Scientist: The target is phosphoribosylanthranilate isomerase from Sphaerotilus.

Target sequence: MNLQLCVRDPAEAAWAVRAGAAGVEVMSAAPEVIRAVVTRLRLLRDGVVVGAGIGPLAAPTPSAVRQRVLRIADCGVDRVRVPVPARPSSVLLLTQLGQLAREGVPVTPVLRVPLDRGDGAAWAQRLSLATRQGFASVLLDARGTDAQGSDLWQQRVSPERLLGAFDGLRRMDVPVGLLAAPRRADLPQLLRWAPDEVVIDCGREDPREGRVVDAYQFDQWVAALKGFQAPASRSNGGLASAWA

Starting minibinder: MSSTEEAARALFDSPRIRELFRQFDPAPSEEQLLAQAKAIAEAGGTEEVREVFRELEEEEERER

A model of the two together, with the target as the first chain:
């Protein structure tokens, strides 16, 4: 598992890498911020994965999507994250992203994991289509849906549905990431799912700075996952070796 | 022809879908368009294809 941290800026990104992160997810869609993170981390260490989203699009025409994806890719990120809504027409977005991926653009669709009610068929359909597009990776967003951001991981996201998604993507040889805000009690389930990438959204409120990285919480995750990281060898006993 | 094959043909023949695909830049070939129409239909079946068309019709009505 490659551990990554959601970060706001170059200073948090550098801190994350020094703390043991294999990568970062930049939470700003501003190209100047994203480029600054990439520049800083390329000077700091080789092989650090940098992901960034394209930001919101009010009217996502194919031209607007392409233009924004290419702009973010030009910042030098390893992953351009594009949220794929659950609505029916988003299959067209997913096919467009697939064409970009097949042309060598490092685009990664982000599929929000549905809650454990009523939408499992649409979820399975999106996953199936994604496996046919040639993406280098897919990111599953399992963060909570309510404003309190509480224990939704355990109460609302079906562990079996996520395990089925991971197994399906792995069977198709598609690397899978999980974006989550897990608690320490979630570690056994996280290890059972064994995503190829784990993007941790861990923050705390700071009276002056707003939401900042919870350094203590992240250090706990680095320690907890240390035995499961790869230098990505097939002889490594880690969970990634099952797919190599 | 199965119902999935009929759904794929409906997507492939749709002028609206073709117009959207042509905006991909580069536009997909006819063979690539057909392959994607089949992939969508196989992933979601007739129901998914029908819902795609319904949503696109609603978008066109809002744009008028």

Colleague: All the structures and binding effects we discuss are computed, and none are measured.

Scientist: The first step is A43→R. This binder alanine rests against the target's S128 and L129. What happens?

Colleague: Computed binding goes down sharply, and the binder can no longer be placed reliably on the target. Arginine is probably too large for the space.

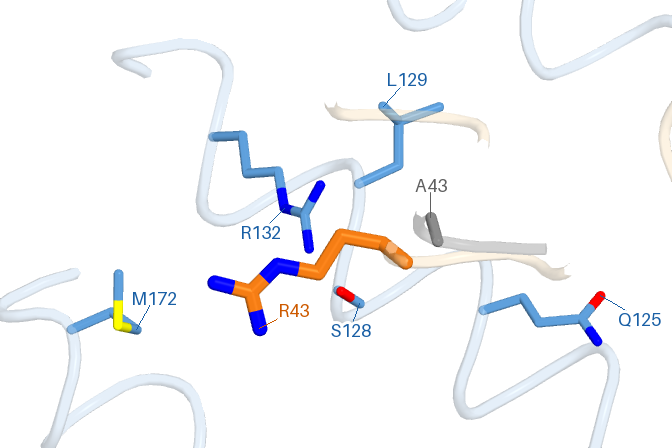
A43→R laid onto the earlier design's pose, with the old side chain gray, the new one orange and target residues, including S128, L129 and R132, blue. These views use one predicted model apiece and draw its polar contacts as dashes; only those that persist from model to model count as bonds in the text.

Scientist: Back on the starting design, what about P26→S with E55→Q? The proline's backbone hydrogen-bonds to target Q99, while the glutamate touches target R87 and hydrogen-bonds to S89.

Colleague: That variant is predicted to bind far more weakly, with no dependable bound arrangement. Losing proline's stiffness in the loop or the negative charge beside R87 could be responsible, but the pair doesn't separate them.

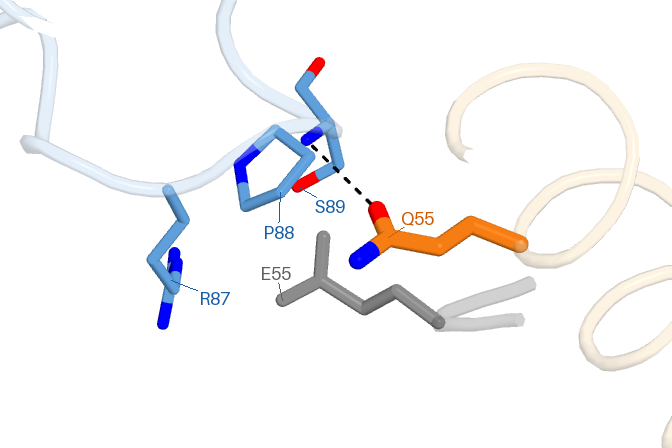
E55→Q beside target R87, P88 and S89.

Scientist: And A39→Q, in the binder's third helix, where the backbone hydrogen-bonds to target R132?

Colleague: The modelled interaction gets much weaker. Glutamine lies against R132 and hydrogen-bonds to target Q133, but the backbone bond is gone. A longer side chain may keep the helix from approaching closely.

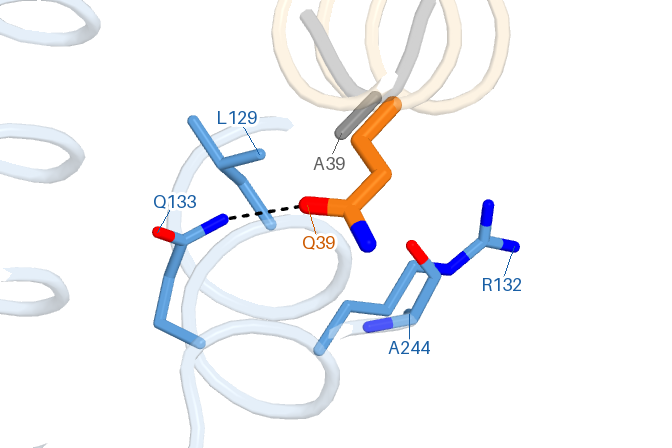
A39→Q near target L129, R132 and Q133.

Scientist: Suppose the alanine against target S128 and L129 shrinks instead, with A43→G?

Colleague: Computed binding falls steeply, and the binder's placement becomes uncertain. Glycine removes the contacting methyl group and tends to loosen helices. Taken with arginine, this suggests a snug site that suits alanine.

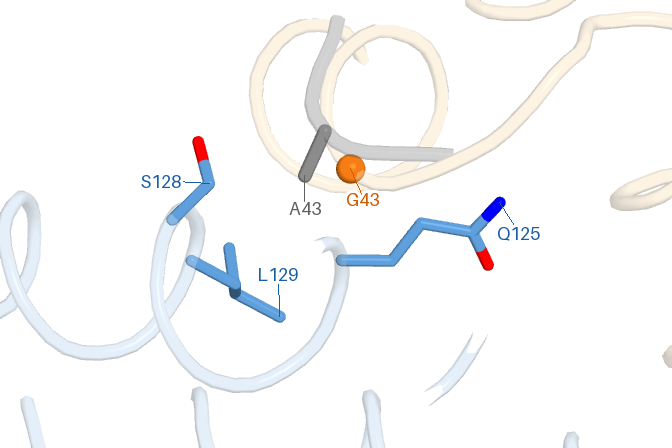
A43→G laid onto the earlier design's pose, near target Q125, S128 and L129.

Scientist: Still from the start, take G44→V with E51→A. The glycine only grazes target Q125, and the glutamate sits against target P88.

Colleague: This design is predicted to bind more tightly and becomes the running best, so both replacements carry forward. Valine rests on Q125 and makes a backbone hydrogen bond to it, while alanine keeps the P88 contact. Binder A43 also reaches target R132, and binder E48 reaches P88. The closer fit at Q125 may help, though neither replacement can take the credit alone.

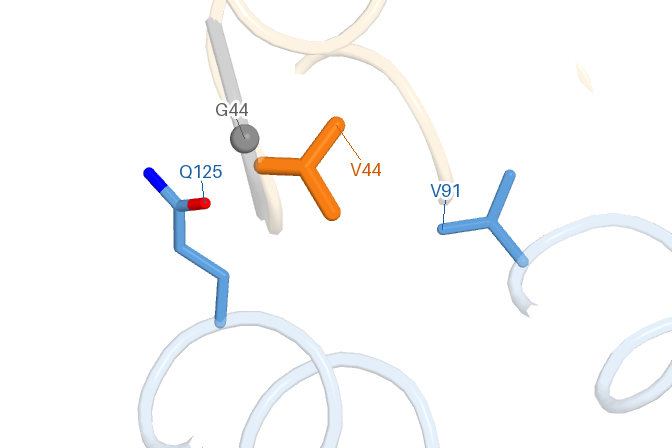
G44→V beside target V91 and Q125.

Scientist: What does E59→Q do? That glutamate, in the binder's fourth helix, just brushes target S89.

Colleague: Computed binding is essentially unchanged, so the running best keeps E59. Glutamine is just as peripheral, and although binder F24 loses contact with target T95, the charge here seems to matter little.

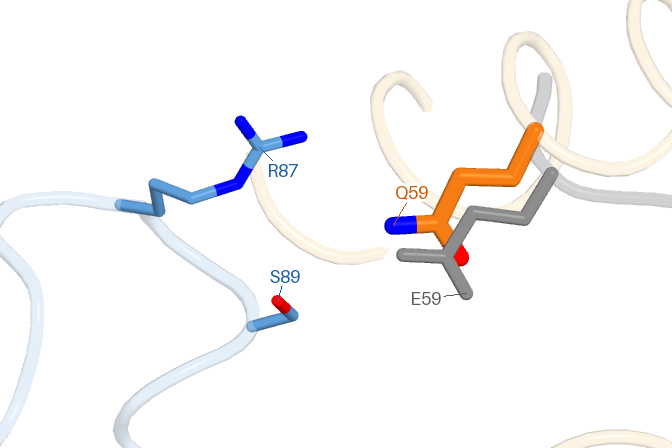
E59→Q near target R87 and S89.

Scientist: Next is F24→L, in the second helix. The phenylalanine touches target P62, T95, Q96 and Q99, and its backbone hydrogen-bonds to target R66.

Colleague: The variant is predicted to bind much more weakly. Of those contacts, leucine keeps only Q96. It is hydrophobic too, but probably cannot span two target helices as the broad ring does.

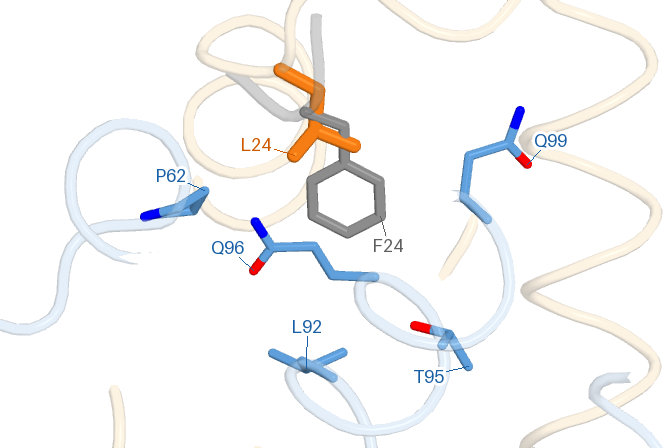
F24→L among target P62, T95, Q96 and Q99.

Scientist: How about Q36→H with V52→M? The glutamine lies on target T95 and hydrogen-bonds to Q133, and the valine meets target P88.

Colleague: Together they make the modelled interaction far weaker. Histidine keeps T95 but loses the hydrogen bond, methionine spreads over target P88, V91 and L92, and binder A43 parts from target R132. The lost bond or crowding by methionine might outweigh the added contacts.

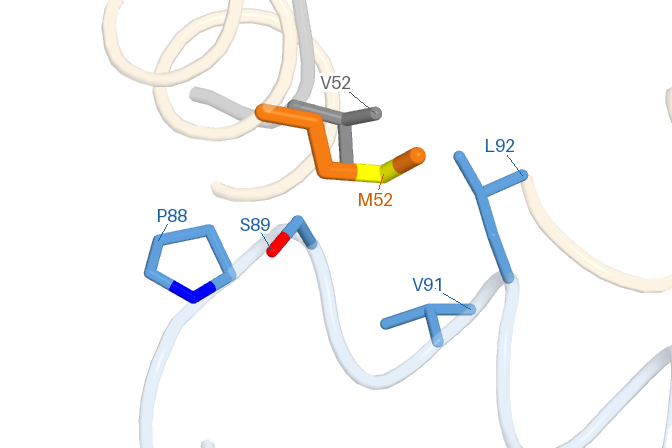
V52→M near target P88, V91 and L92.

Scientist: Then I17→L with A43→M? The isoleucine touches target L92, and the alanine now sits against target S128, L129 and R132.

Colleague: Computed binding goes far down, and no reliable complex emerges. Methionine overfilling position 43 would fit the earlier steps there, but the leucine may contribute too.

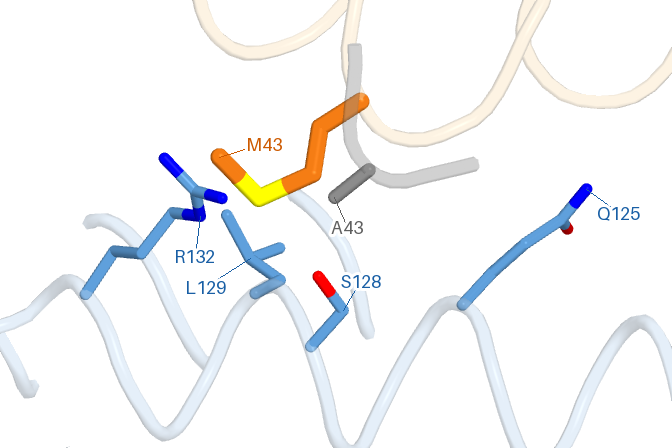
A43→M beside target S128, L129 and R132.

Scientist: Consider E48→G. This glutamate in the fourth helix touches target P88 and forms a salt bridge with target R126.

Colleague: The modelled interaction gets stronger, and G48 joins the running best. Glycine has no lasting target contact, but things shift elsewhere. Binder L20 gains a backbone hydrogen bond to target Q96, binder F21 meets that same glutamine, and the backbones of binder Q23 and target S63 hydrogen-bond. Meanwhile binder F24 leaves target T95 and Q99, and binder D25 eases off target R66. Perhaps giving up the salt bridge lets the binder settle into a better overall position.

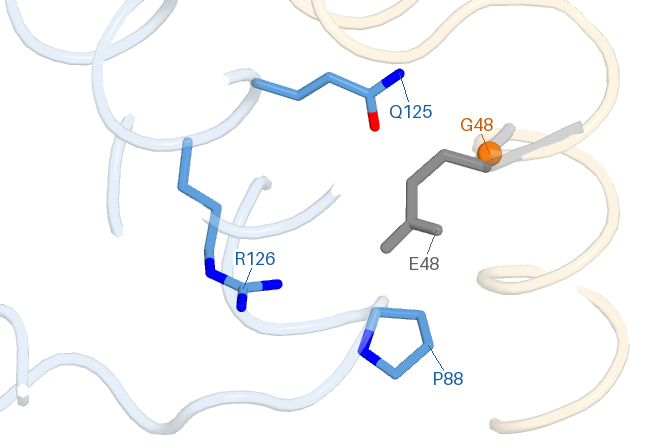
E48→G near target P88, Q125 and R126.

Scientist: On that design, what about F24→E? The ring now contacts target P62, R66, Q96 and L100.

Colleague: There is a large drop in computed binding. Glutamate holds on to Q96 alone, and binder L20 and Q23 lose their backbone hydrogen bonds. Even with R66 nearby, a negative charge appears a poor substitute for the ring's wide nonpolar face.

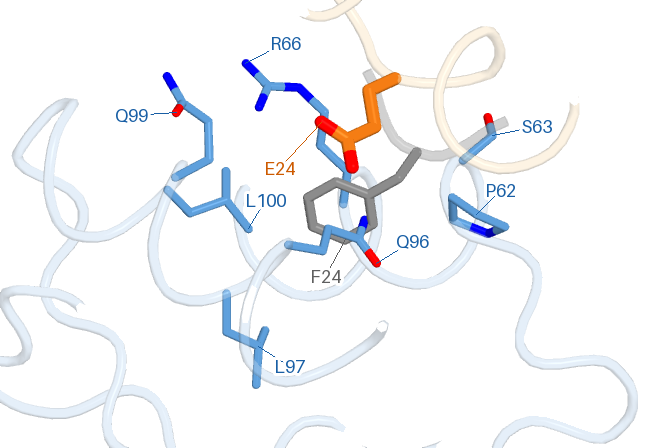
F24→E among target P62, R66, Q96 and L100.

Scientist: And I40→V with V44→L? The isoleucine lies against target V91 and T95, and the valine against target Q125.

Colleague: That pair is predicted to bind far more weakly. Binder V40 touches target L129 instead, while L44 meets V91 and has a backbone hydrogen bond to Q125. The contacts recently gained by binder L20, F21 and Q23 disappear. Redistributing bulk along the third helix may tilt the binder, though either replacement could be the cause.

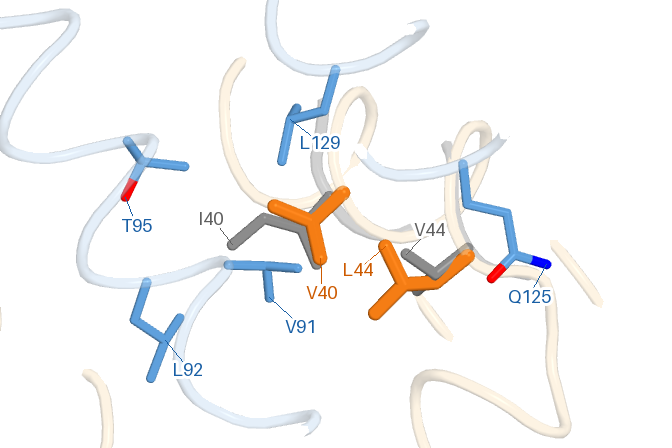
I40→V and V44→L near target V91, T95, Q125 and L129.

Scientist: What happens with Q23→W? The glutamine rests on target P62 and shares that backbone hydrogen bond with S63.

Colleague: The modelled interaction weakens greatly. Tryptophan lies against both residues, and binder I40 picks up target L129, but the hydrogen bond is lost. Accommodating the large ring may pull the backbones out of alignment.

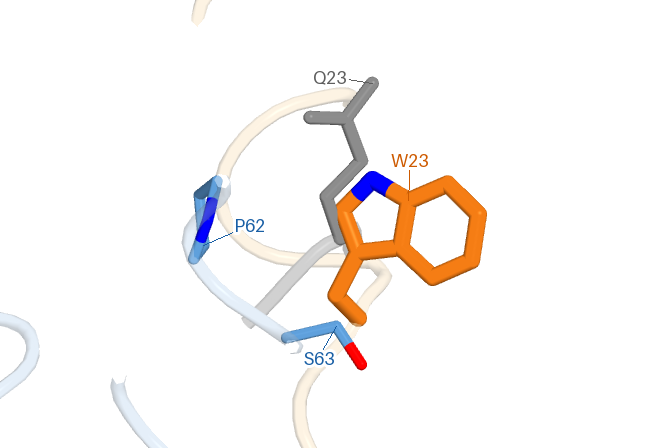
Q23→W beside target P62 and S63.

Scientist: Take I17→W with L56→H. The isoleucine contacts target L92, while the leucine hardly reaches target S89.

Colleague: Computed binding stays about level, so neither replacement is kept. Tryptophan covers target L92 and T95, and histidine only skims S89 and L92. Binder L20 gains contact with target L92 and Q96, and binder F21 moves from Q96 to T95, but the backbone hydrogen bonds of binder L20 and Q23 go. The gains and losses may cancel.

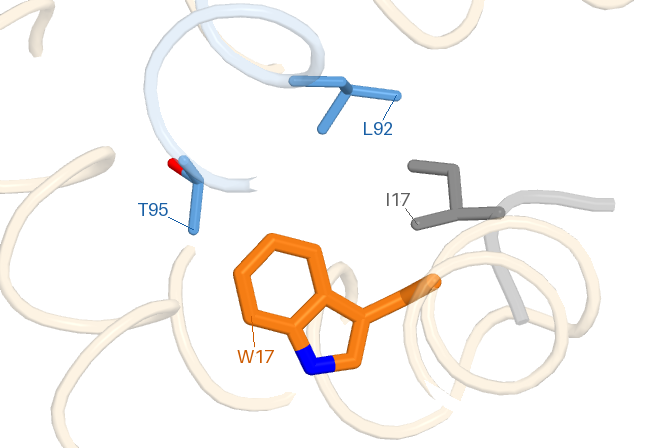
I17→W beside target L92 and T95.

Scientist: What about V52→S, where the valine sits against target P88 and S89?

Colleague: The binder is predicted to bind much more weakly. Serine still touches P88 and hydrogen-bonds to its backbone. Binder L20, F21 and Q23 shift as in the previous step, so that shift alone is unlikely to explain the drop. Valine's compact nonpolar shape probably suits this spot, which would also fit the variant containing methionine.

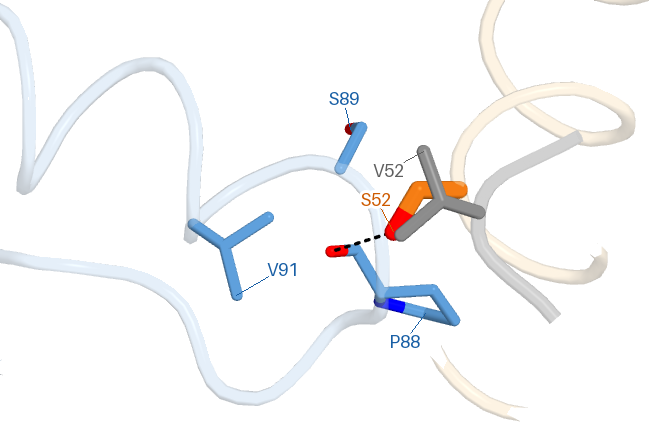
V52→S near target P88, S89 and V91.

Scientist: And D25→V? This aspartate in the binder's loop makes only glancing contact with target R66.

Colleague: Computed binding goes up, making this the running best. Valine rests against target Q99, and neighbouring binder F24 gains contacts with target V65 and L97, plus a backbone hydrogen bond to R66. The replacement may help the ring seat more deeply between the target's helices.

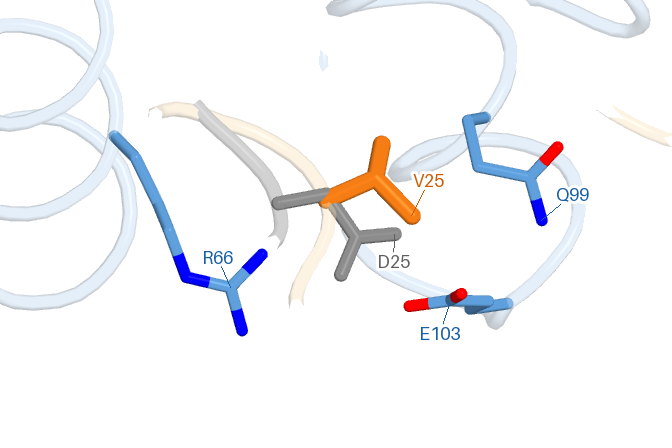
D25→V near target R66, Q99 and E103.

Scientist: Which design is best overall?

Colleague: The one carrying G44→V, E51→A, E48→G and D25→V. It is predicted to bind far more tightly than the start, and its interface is modelled with confidence.

Final sequence: MSSTEEAARALFDSPRIRELFRQFVPAPSEEQLLAQAKAIAEAVGTEGVRAVFRELEEEEERER

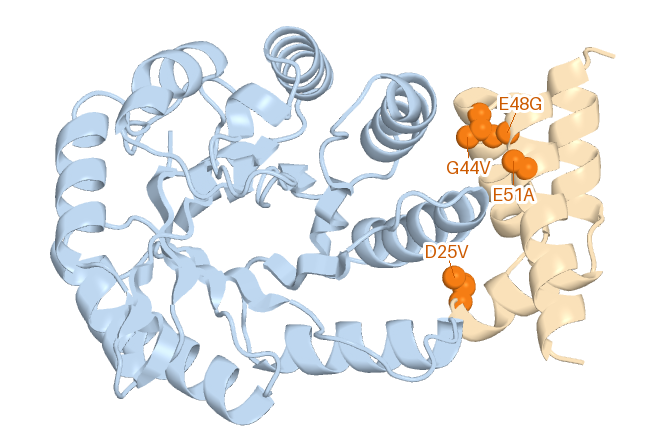
The whole final complex, with the target pale blue, the binder pale orange and side chains that differ from the start as orange spheres.

Scientist: So what does this target want from a binder?

Colleague: The predictions favor phenylalanine at binder position 24, set among target P62, V65, R66, Q96, L97 and L100, with valine next to it on target Q99. They favor small alanines at binder positions 39 and 43, near target R132 and L129, and a compact valine at 52 on target P88. Binder I40 covers target V91, L92 and T95, and binder V44 meets target Q125, though those positions change only in paired replacements.

Polar contacts surround this packing: binder Q23's backbone with target S63, binder Q36 with target T95, binder E42 with target R132, and binder E55 with target R87 and S89. The individual worth of the last three is untested.

The predictions argue against swapping F24 for leucine or glutamate, adding bulk at 23, 39 or 43, and putting glycine at 43 or serine at 52. They also favor overall fit above any single bond, since computed binding falls despite a new hydrogen bond at 52 and rises despite a lost salt bridge at 48.